The binder covers a mostly helical surface of the HicB-like antitoxin domain-containing protein from an unclassified Alkalinema, together with a neighboring loop and a little strand. Along the helix, a hydrophobic patch gives way to a cluster of acidic side chains. The binder is a 118-residue nanobody, and both chains are numbered sequentially rather than by an antibody scheme.

Target sequence: MHNPYTMVIQWSALEQNYAVFFPEFEGIVHQPCATGRTFAEAAQRGQQALHILIEHLEDGGLPLPAPKTHPHPRQVA

Starting nanobody: QVKLEESGGGLVQAGGSLRLSCAASGRTDSVNLMGWFRQTPGKERELVAAITRNRGSTHYADSVKGRFTISRDNAKSTVYLQMNSLKPEDTAVYYCAADGPFSLWGYWGPGTQVTVSS

Modelled complex:
Amino acid sequence: MHNPYTMVIQWSALEQNYAVFFPEFEGIVHQPCATGRTFAEAAQRGQQALHILIEHLEDGGLPLPAPKTHPHPRQVA
Amino acid sequence: QVKLEESGGGLVQAGGSLRLSCAASGRTDSVNLMGWFRQTPGKERELVAAITRNRGSTHYADSVKGRFTISRDNAKSTVYLQMNSLKPEDTAVYYCAADGPFSLWGYWGPGTQVTVSS
């Protein structure tokens, strides 16, 4: 069973690629954690990076961050 | 600070083998994650293999599973990549990488060329 972490993929005009961020890991590792030339490539590399990041933290005996939950839809002003 | 230096690259026939080494120096007791990336011209670096310090957990790119083996010798602060059944598609500059204070892959070696001829 995999951990339900959030992956954010954003176009970076400066780097001319898609950058991958994991909000739950803010302050734990510098981001972006992966990049890709296409959205699909960034997603694949992001999943790979997340797996390695989790293995890295567990190997060091460090706690994993709590997963964030998406706010319920239709909660607007 | 950590310094990484690769060795073992070169020219090899398809179907052959090479063993890459990466020696870490400096504050090597702080190096917990090590791995290998490769890059061909015009493409971004791609992860080939990774290994953790304590559990020795490994990860491989699908394209190299069953052919490449990553290992490490913590006493020598060295990581190895045994590359078997090499294909022309494996031709690339291979980079050693290690975790930094705030970066999953914060330290990088200068790279070593691997060329697989048909």

In the starting design, CDR1 and CDR3 cover target I52, L53 and H56, while CDR2 meets the acidic target residues E55, E58 and D59. Framework residues reach target R45 and Q48, and CDR3 also bonds to the loop at target H30. All structures and outcomes here come from computation, with nothing measured at the bench. Each mutant is made from and compared with the reference, the best design so far, which is initially the starting nanobody.

## Mutant 1: N54->I

With N54->I in CDR2, predicted affinity is lower. The asparagine lies against target D59 and hydrogen-bonds with it, whereas the mutant cannot be placed reliably on the target. Isoleucine has no polar side-chain group, which probably suits this acidic site poorly.

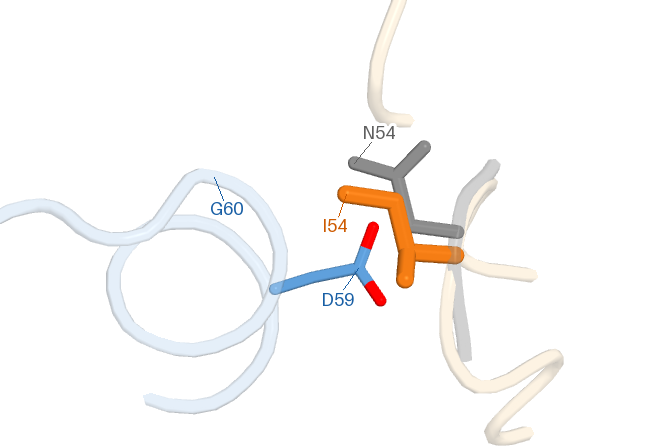
Binder N54->I beside target D59 and G60, with the old side chain in gray, the new one in orange and target residues in blue. Each close-up shows one of several predicted models, with close polar atoms joined by dashes; the text counts only contacts that most of the models share.

## Mutant 2: L104->M

The CDR3 mutation L104->M reduces predicted binding. Leucine rests on target L53 and H56; with methionine, the binding geometry is uncertain. Both are hydrophobic, so the longer, more flexible chain may simply match the patch less well.

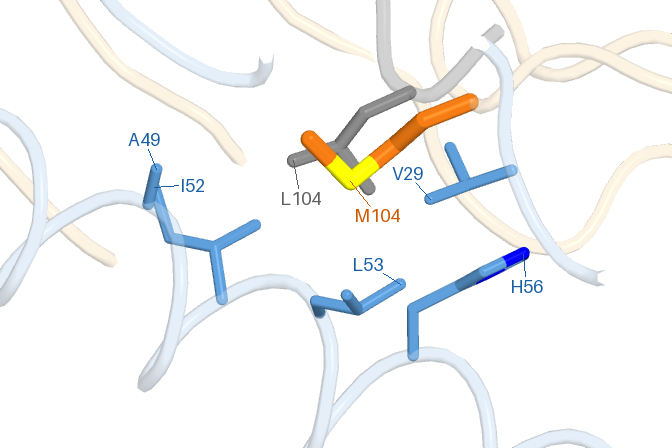
Binder L104->M among target V29, A49, I52, L53 and H56.

## Mutant 3: R55->Q

Predicted affinity falls with R55->Q in CDR2. Arginine forms a salt bridge with target E58 and a backbone hydrogen bond to target D59. No dependable pose emerges for the mutant, but neutral glutamine cannot make the salt bridge, a likely reason for the loss.

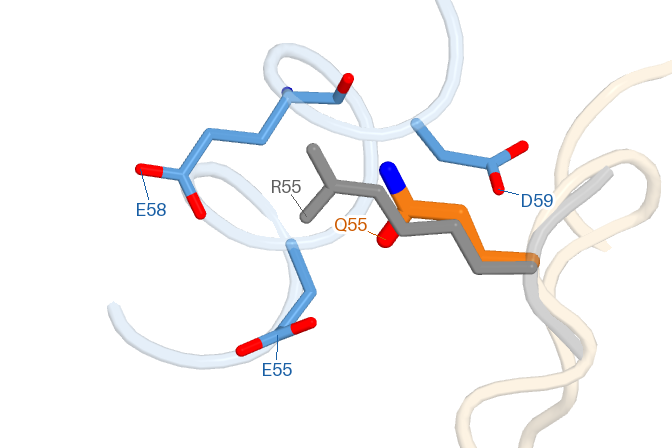
Binder R55->Q, overlaid on the reference pose, with target E55, E58 and D59.

## Mutant 4: D99->N

D99->N in CDR3 gives much higher predicted affinity, and this mutant becomes the reference. Both side chains sit against target H56. Elsewhere, binder N32 gains contact with target H56 and binder N54 adds a hydrogen bond to target D59, while binder L47 and H59 lose their contacts with target I52 and H51, respectively. Asparagine keeps the shape of aspartate without its charge, so the gain may reflect less repulsion from the acidic helix or a lower cost of burial.

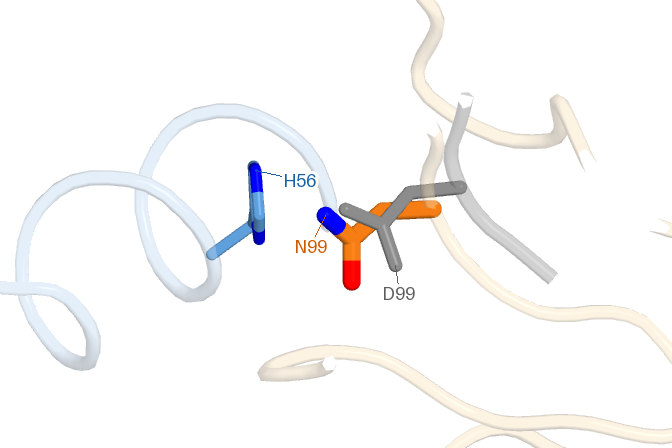
Binder D99->N next to target H56.

## Mutant 5: A50->T

Predicted binding is essentially unchanged by A50->T in CDR2, and alanine is retained. Either residue only grazes target I52, so the added hydroxyl and methyl groups appear to find nothing useful to do.

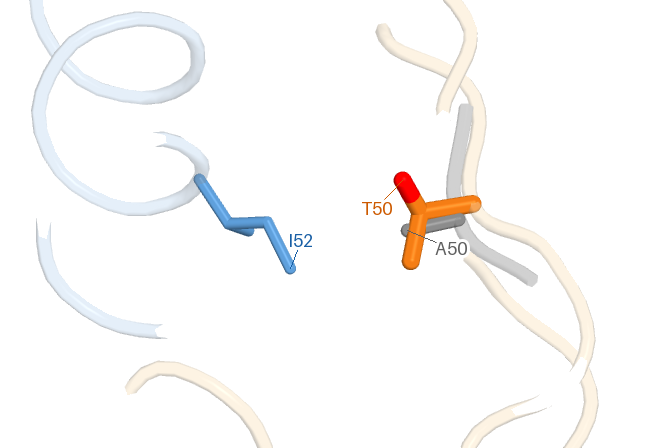
Binder A50->T near target I52.

## Mutant 6: N32->R

N32->R in CDR1 leaves predicted affinity about level and is not carried forward. Arginine keeps the contact with target H56 and extends to target G60. Binder H59 regains contact with target H51 but loses its hydrogen bond to target Q48, and binder R53 loses its backbone bond to target D59. These changes plausibly cancel.

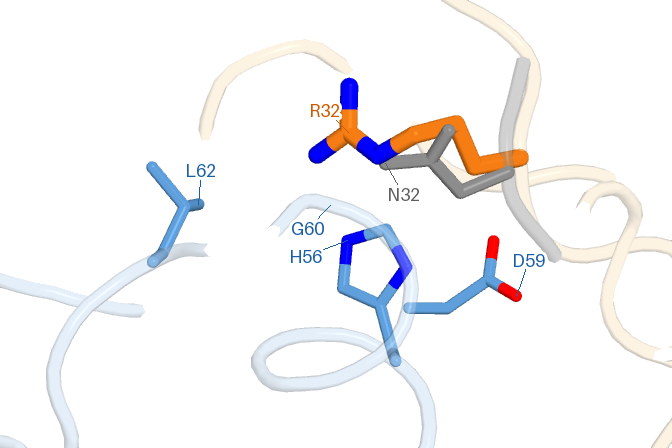
Binder N32->R with target H56, D59, G60 and L62.

## Mutant 7: L33->F

With L33->F in CDR1, predicted affinity falls sharply. Leucine fits against target I52 and H56, and the mutant has no well-defined placement. The aromatic ring is probably too bulky for this central position.

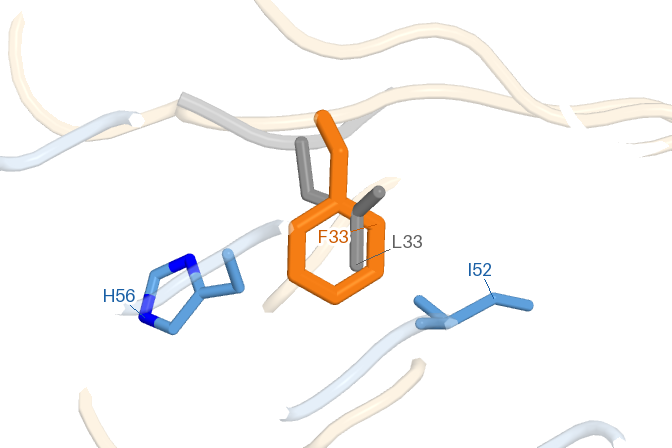
Binder L33->F facing target I52 and H56.

## Mutant 8: R53->L

R53->L in CDR2 improves predicted binding and joins D99->N in the reference. Arginine bonds to target D59 through its backbone, whereas leucine makes only a glancing contact there. Binder N32 trades its packing against target H56 for a hydrogen bond to target D59, and binder R55 gains one to the backbone of target E58. The benefit therefore seems indirect, perhaps arising from how the neighboring residues settle around the end of the helix.

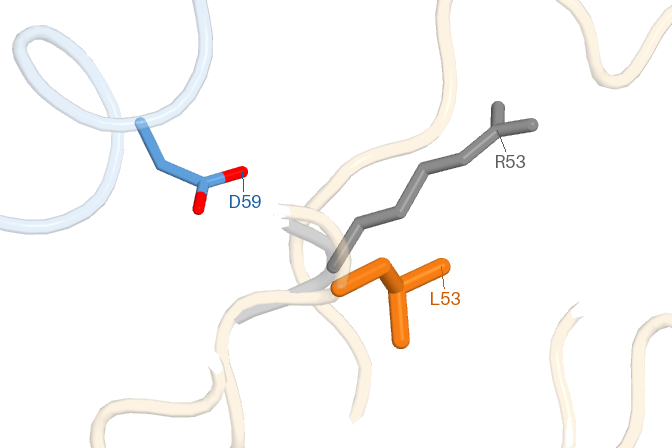
Binder R53->L beside target D59.

## Mutant 9: L33->F

Repeated on the reference that now carries R53->L, L33->F again greatly reduces predicted binding. Leucine still contacts target I52 and H56, and the phenylalanine mutant again lacks a trustworthy pose. The change in CDR2 apparently makes no room for the ring.

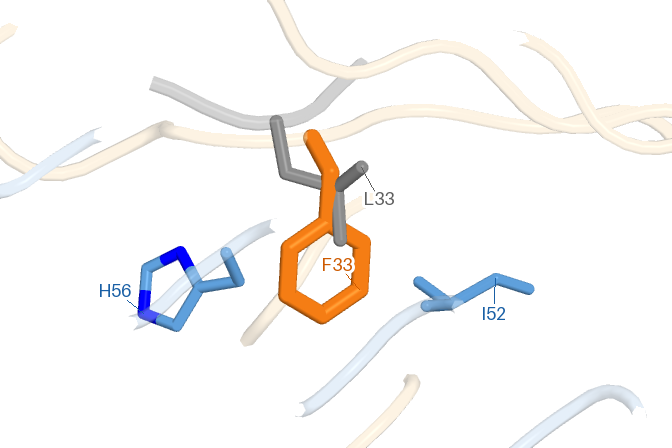
Binder L33->F with target I52 and H56.

## Mutant 10: T52->S

Predicted affinity is lower for T52->S in CDR2. Serine preserves the hydrogen bond to target D59 but gives up threonine's packing against target E55 and D59. Binder N32 loses hydrogen bonds to target H56 and D59, and binder N54 loses its backbone bond to the latter. New contacts, including salt bridges from binder E46 to target R45 and from binder R55 to target D59, do not compensate. The threonine methyl group may help hold the surrounding network in place.

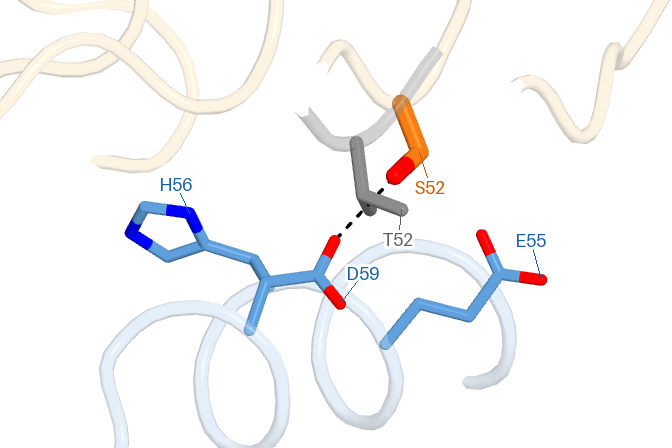
Binder T52->S with target E55, H56 and D59.

## Mutant 11: N99->R

N99->R in CDR3 lowers predicted affinity by a wide margin. Asparagine lies against target H56, while the arginine mutant cannot be positioned with confidence. Although removing a negative charge here helps, a long, positive side chain probably crowds the site or is costly to bury.

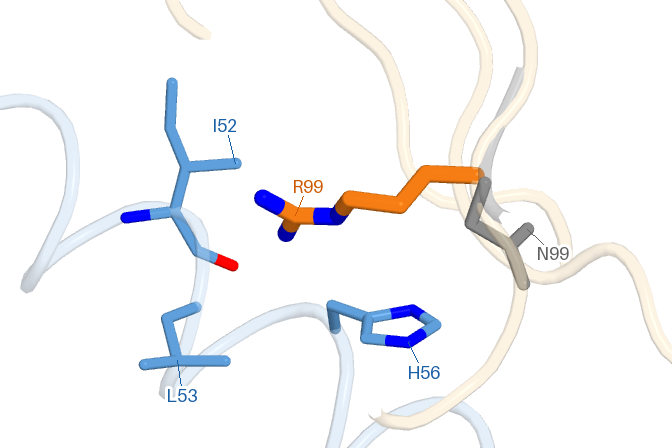
Binder N99->R, overlaid on the reference pose, with target I52, L53 and H56.

## Mutant 12: R55->Y

Predicted binding is strongly reduced by R55->Y in CDR2. Tyrosine keeps the packing and backbone hydrogen bond with target D59 but loses all of arginine's interactions with target E58, including the salt bridge. The nanobody shifts, and binder N32 loses its hold on target D59 and the backbone of target H56. Together with the glutamine mutant, this suggests that the charge pair anchors CDR2.

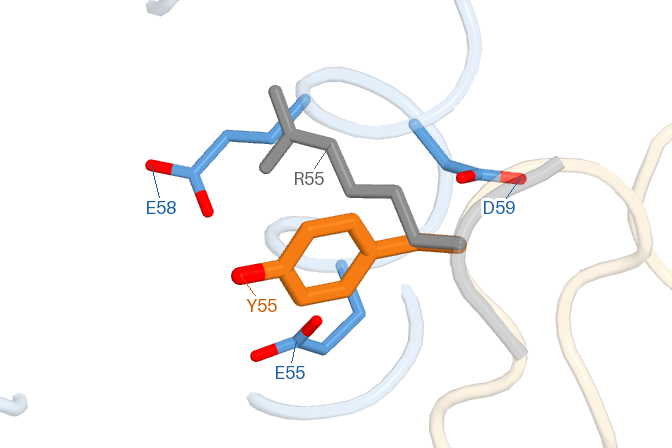
Binder R55->Y beside target E55, E58 and D59.

## Mutant 13: S57->F

For S57->F in CDR2, predicted affinity stays about the same, and the reference keeps serine. A hydrogen bond to target E55 is replaced by ring contacts with target H51 and E55. The position seems to have room for bulk, with the two kinds of interaction worth roughly the same.

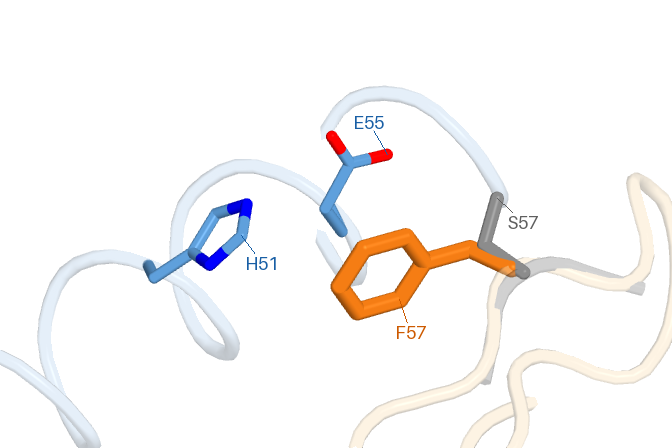
Binder S57->F near target H51 and E55.

## Mutant 14: L104->V

Predicted affinity falls steeply with L104->V in CDR3. In the current reference, leucine spans target I52, L53 and H56. Valine keeps target L53 and picks up target V29, but appears too short to cover the rest of the helical patch.

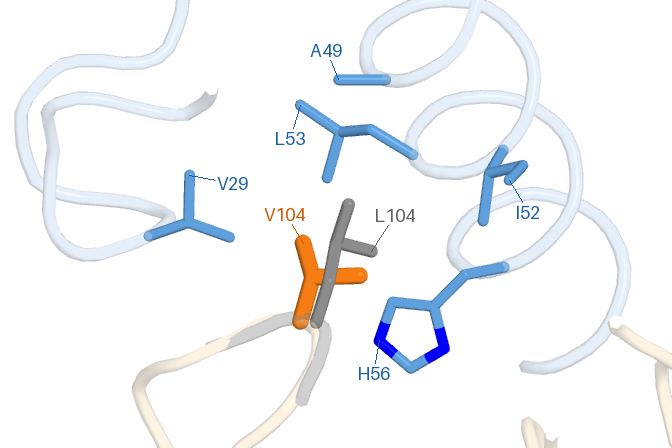
Binder L104->V among target V29, A49, I52, L53 and H56.

## Mutant 15: L104->Y

L104->Y, at the same position, gives far lower predicted affinity. Leucine's fit against target I52, L53 and H56 gives way to a poorly determined complex. Tyrosine may be too large or too polar, and the methionine and valine results also point to a need for leucine's particular shape.

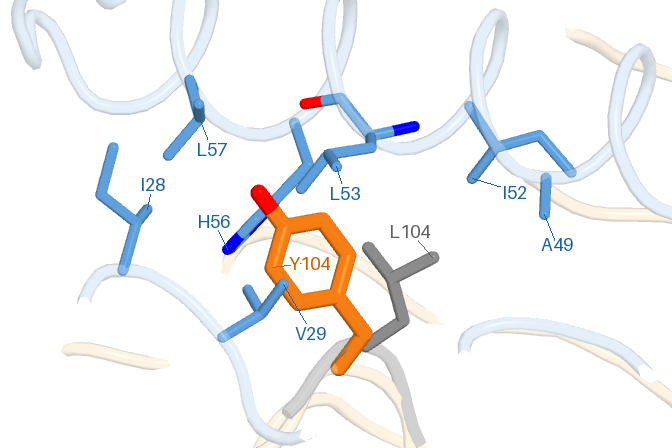
Binder L104->Y, overlaid on the reference pose, with target I28, V29, A49, I52, L53, H56 and L57.

## Mutant 16: N99->L

N99->L in CDR3 markedly reduces predicted binding. Leucine still touches target H56, and binder W105 gains contact with target I52, but binder L33 comes away from target H56 and binder N32 loses its packing against target D59. These modest changes do not fully explain so large a drop. With the aspartate and arginine results, it suggests a preference for a small, polar, uncharged residue.

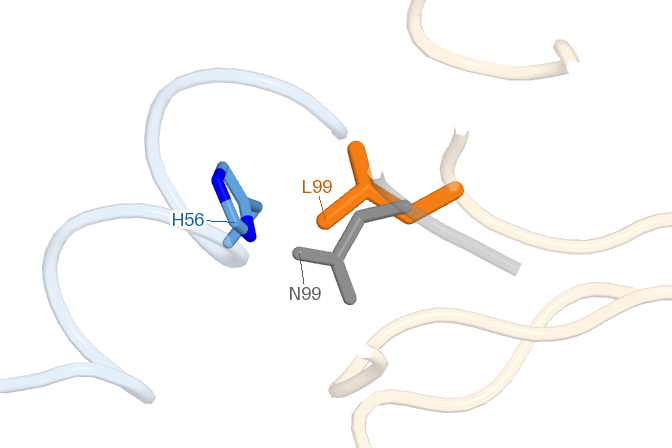
Binder N99->L next to target H56.

## Final design and target preferences

The best design is mutant 8, which carries D99->N and R53->L. Its predicted affinity is much higher than that of the starting nanobody, and its interface is modelled with moderate confidence.

Final nanobody: QVKLEESGGGLVQAGGSLRLSCAASGRTDSVNLMGWFRQTPGKERELVAAITLNRGSTHYADSVKGRFTISRDNAKSTVYLQMNSLKPEDTAVYYCAANGPFSLWGYWGPGTQVTVSS

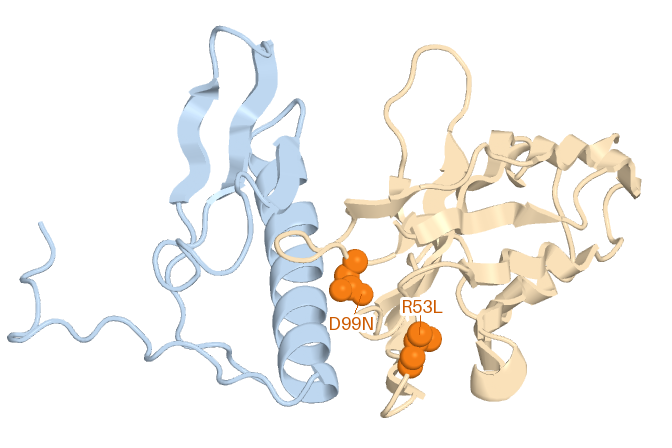
The whole final complex, with the target in pale blue, the binder in pale orange and the side chains that differ from the start as orange spheres.

The predictions favor a close fit over target I52, L53 and H56, supplied by leucines at binder positions 33 and 104 and a neutral asparagine at 99. At the acidic end of the helix, they favor binder R55 paired with target E58, and binder N32, T52 and N54 hydrogen-bonded to target D59. Leucine is preferred to arginine at binder position 53, while positions 32, 50 and 57 tolerate the single replacement tried at each. Binder E44, L47, H59 and F102 complete the modelled interface but are untested.

The changes to avoid, by these predictions, are aromatic rings at binder positions 33 and 104, a shorter or more flexible chain at 104, charge or hydrophobic bulk at 99, and loss of the positive charge at 55, the amide at 54 or the methyl group at 52.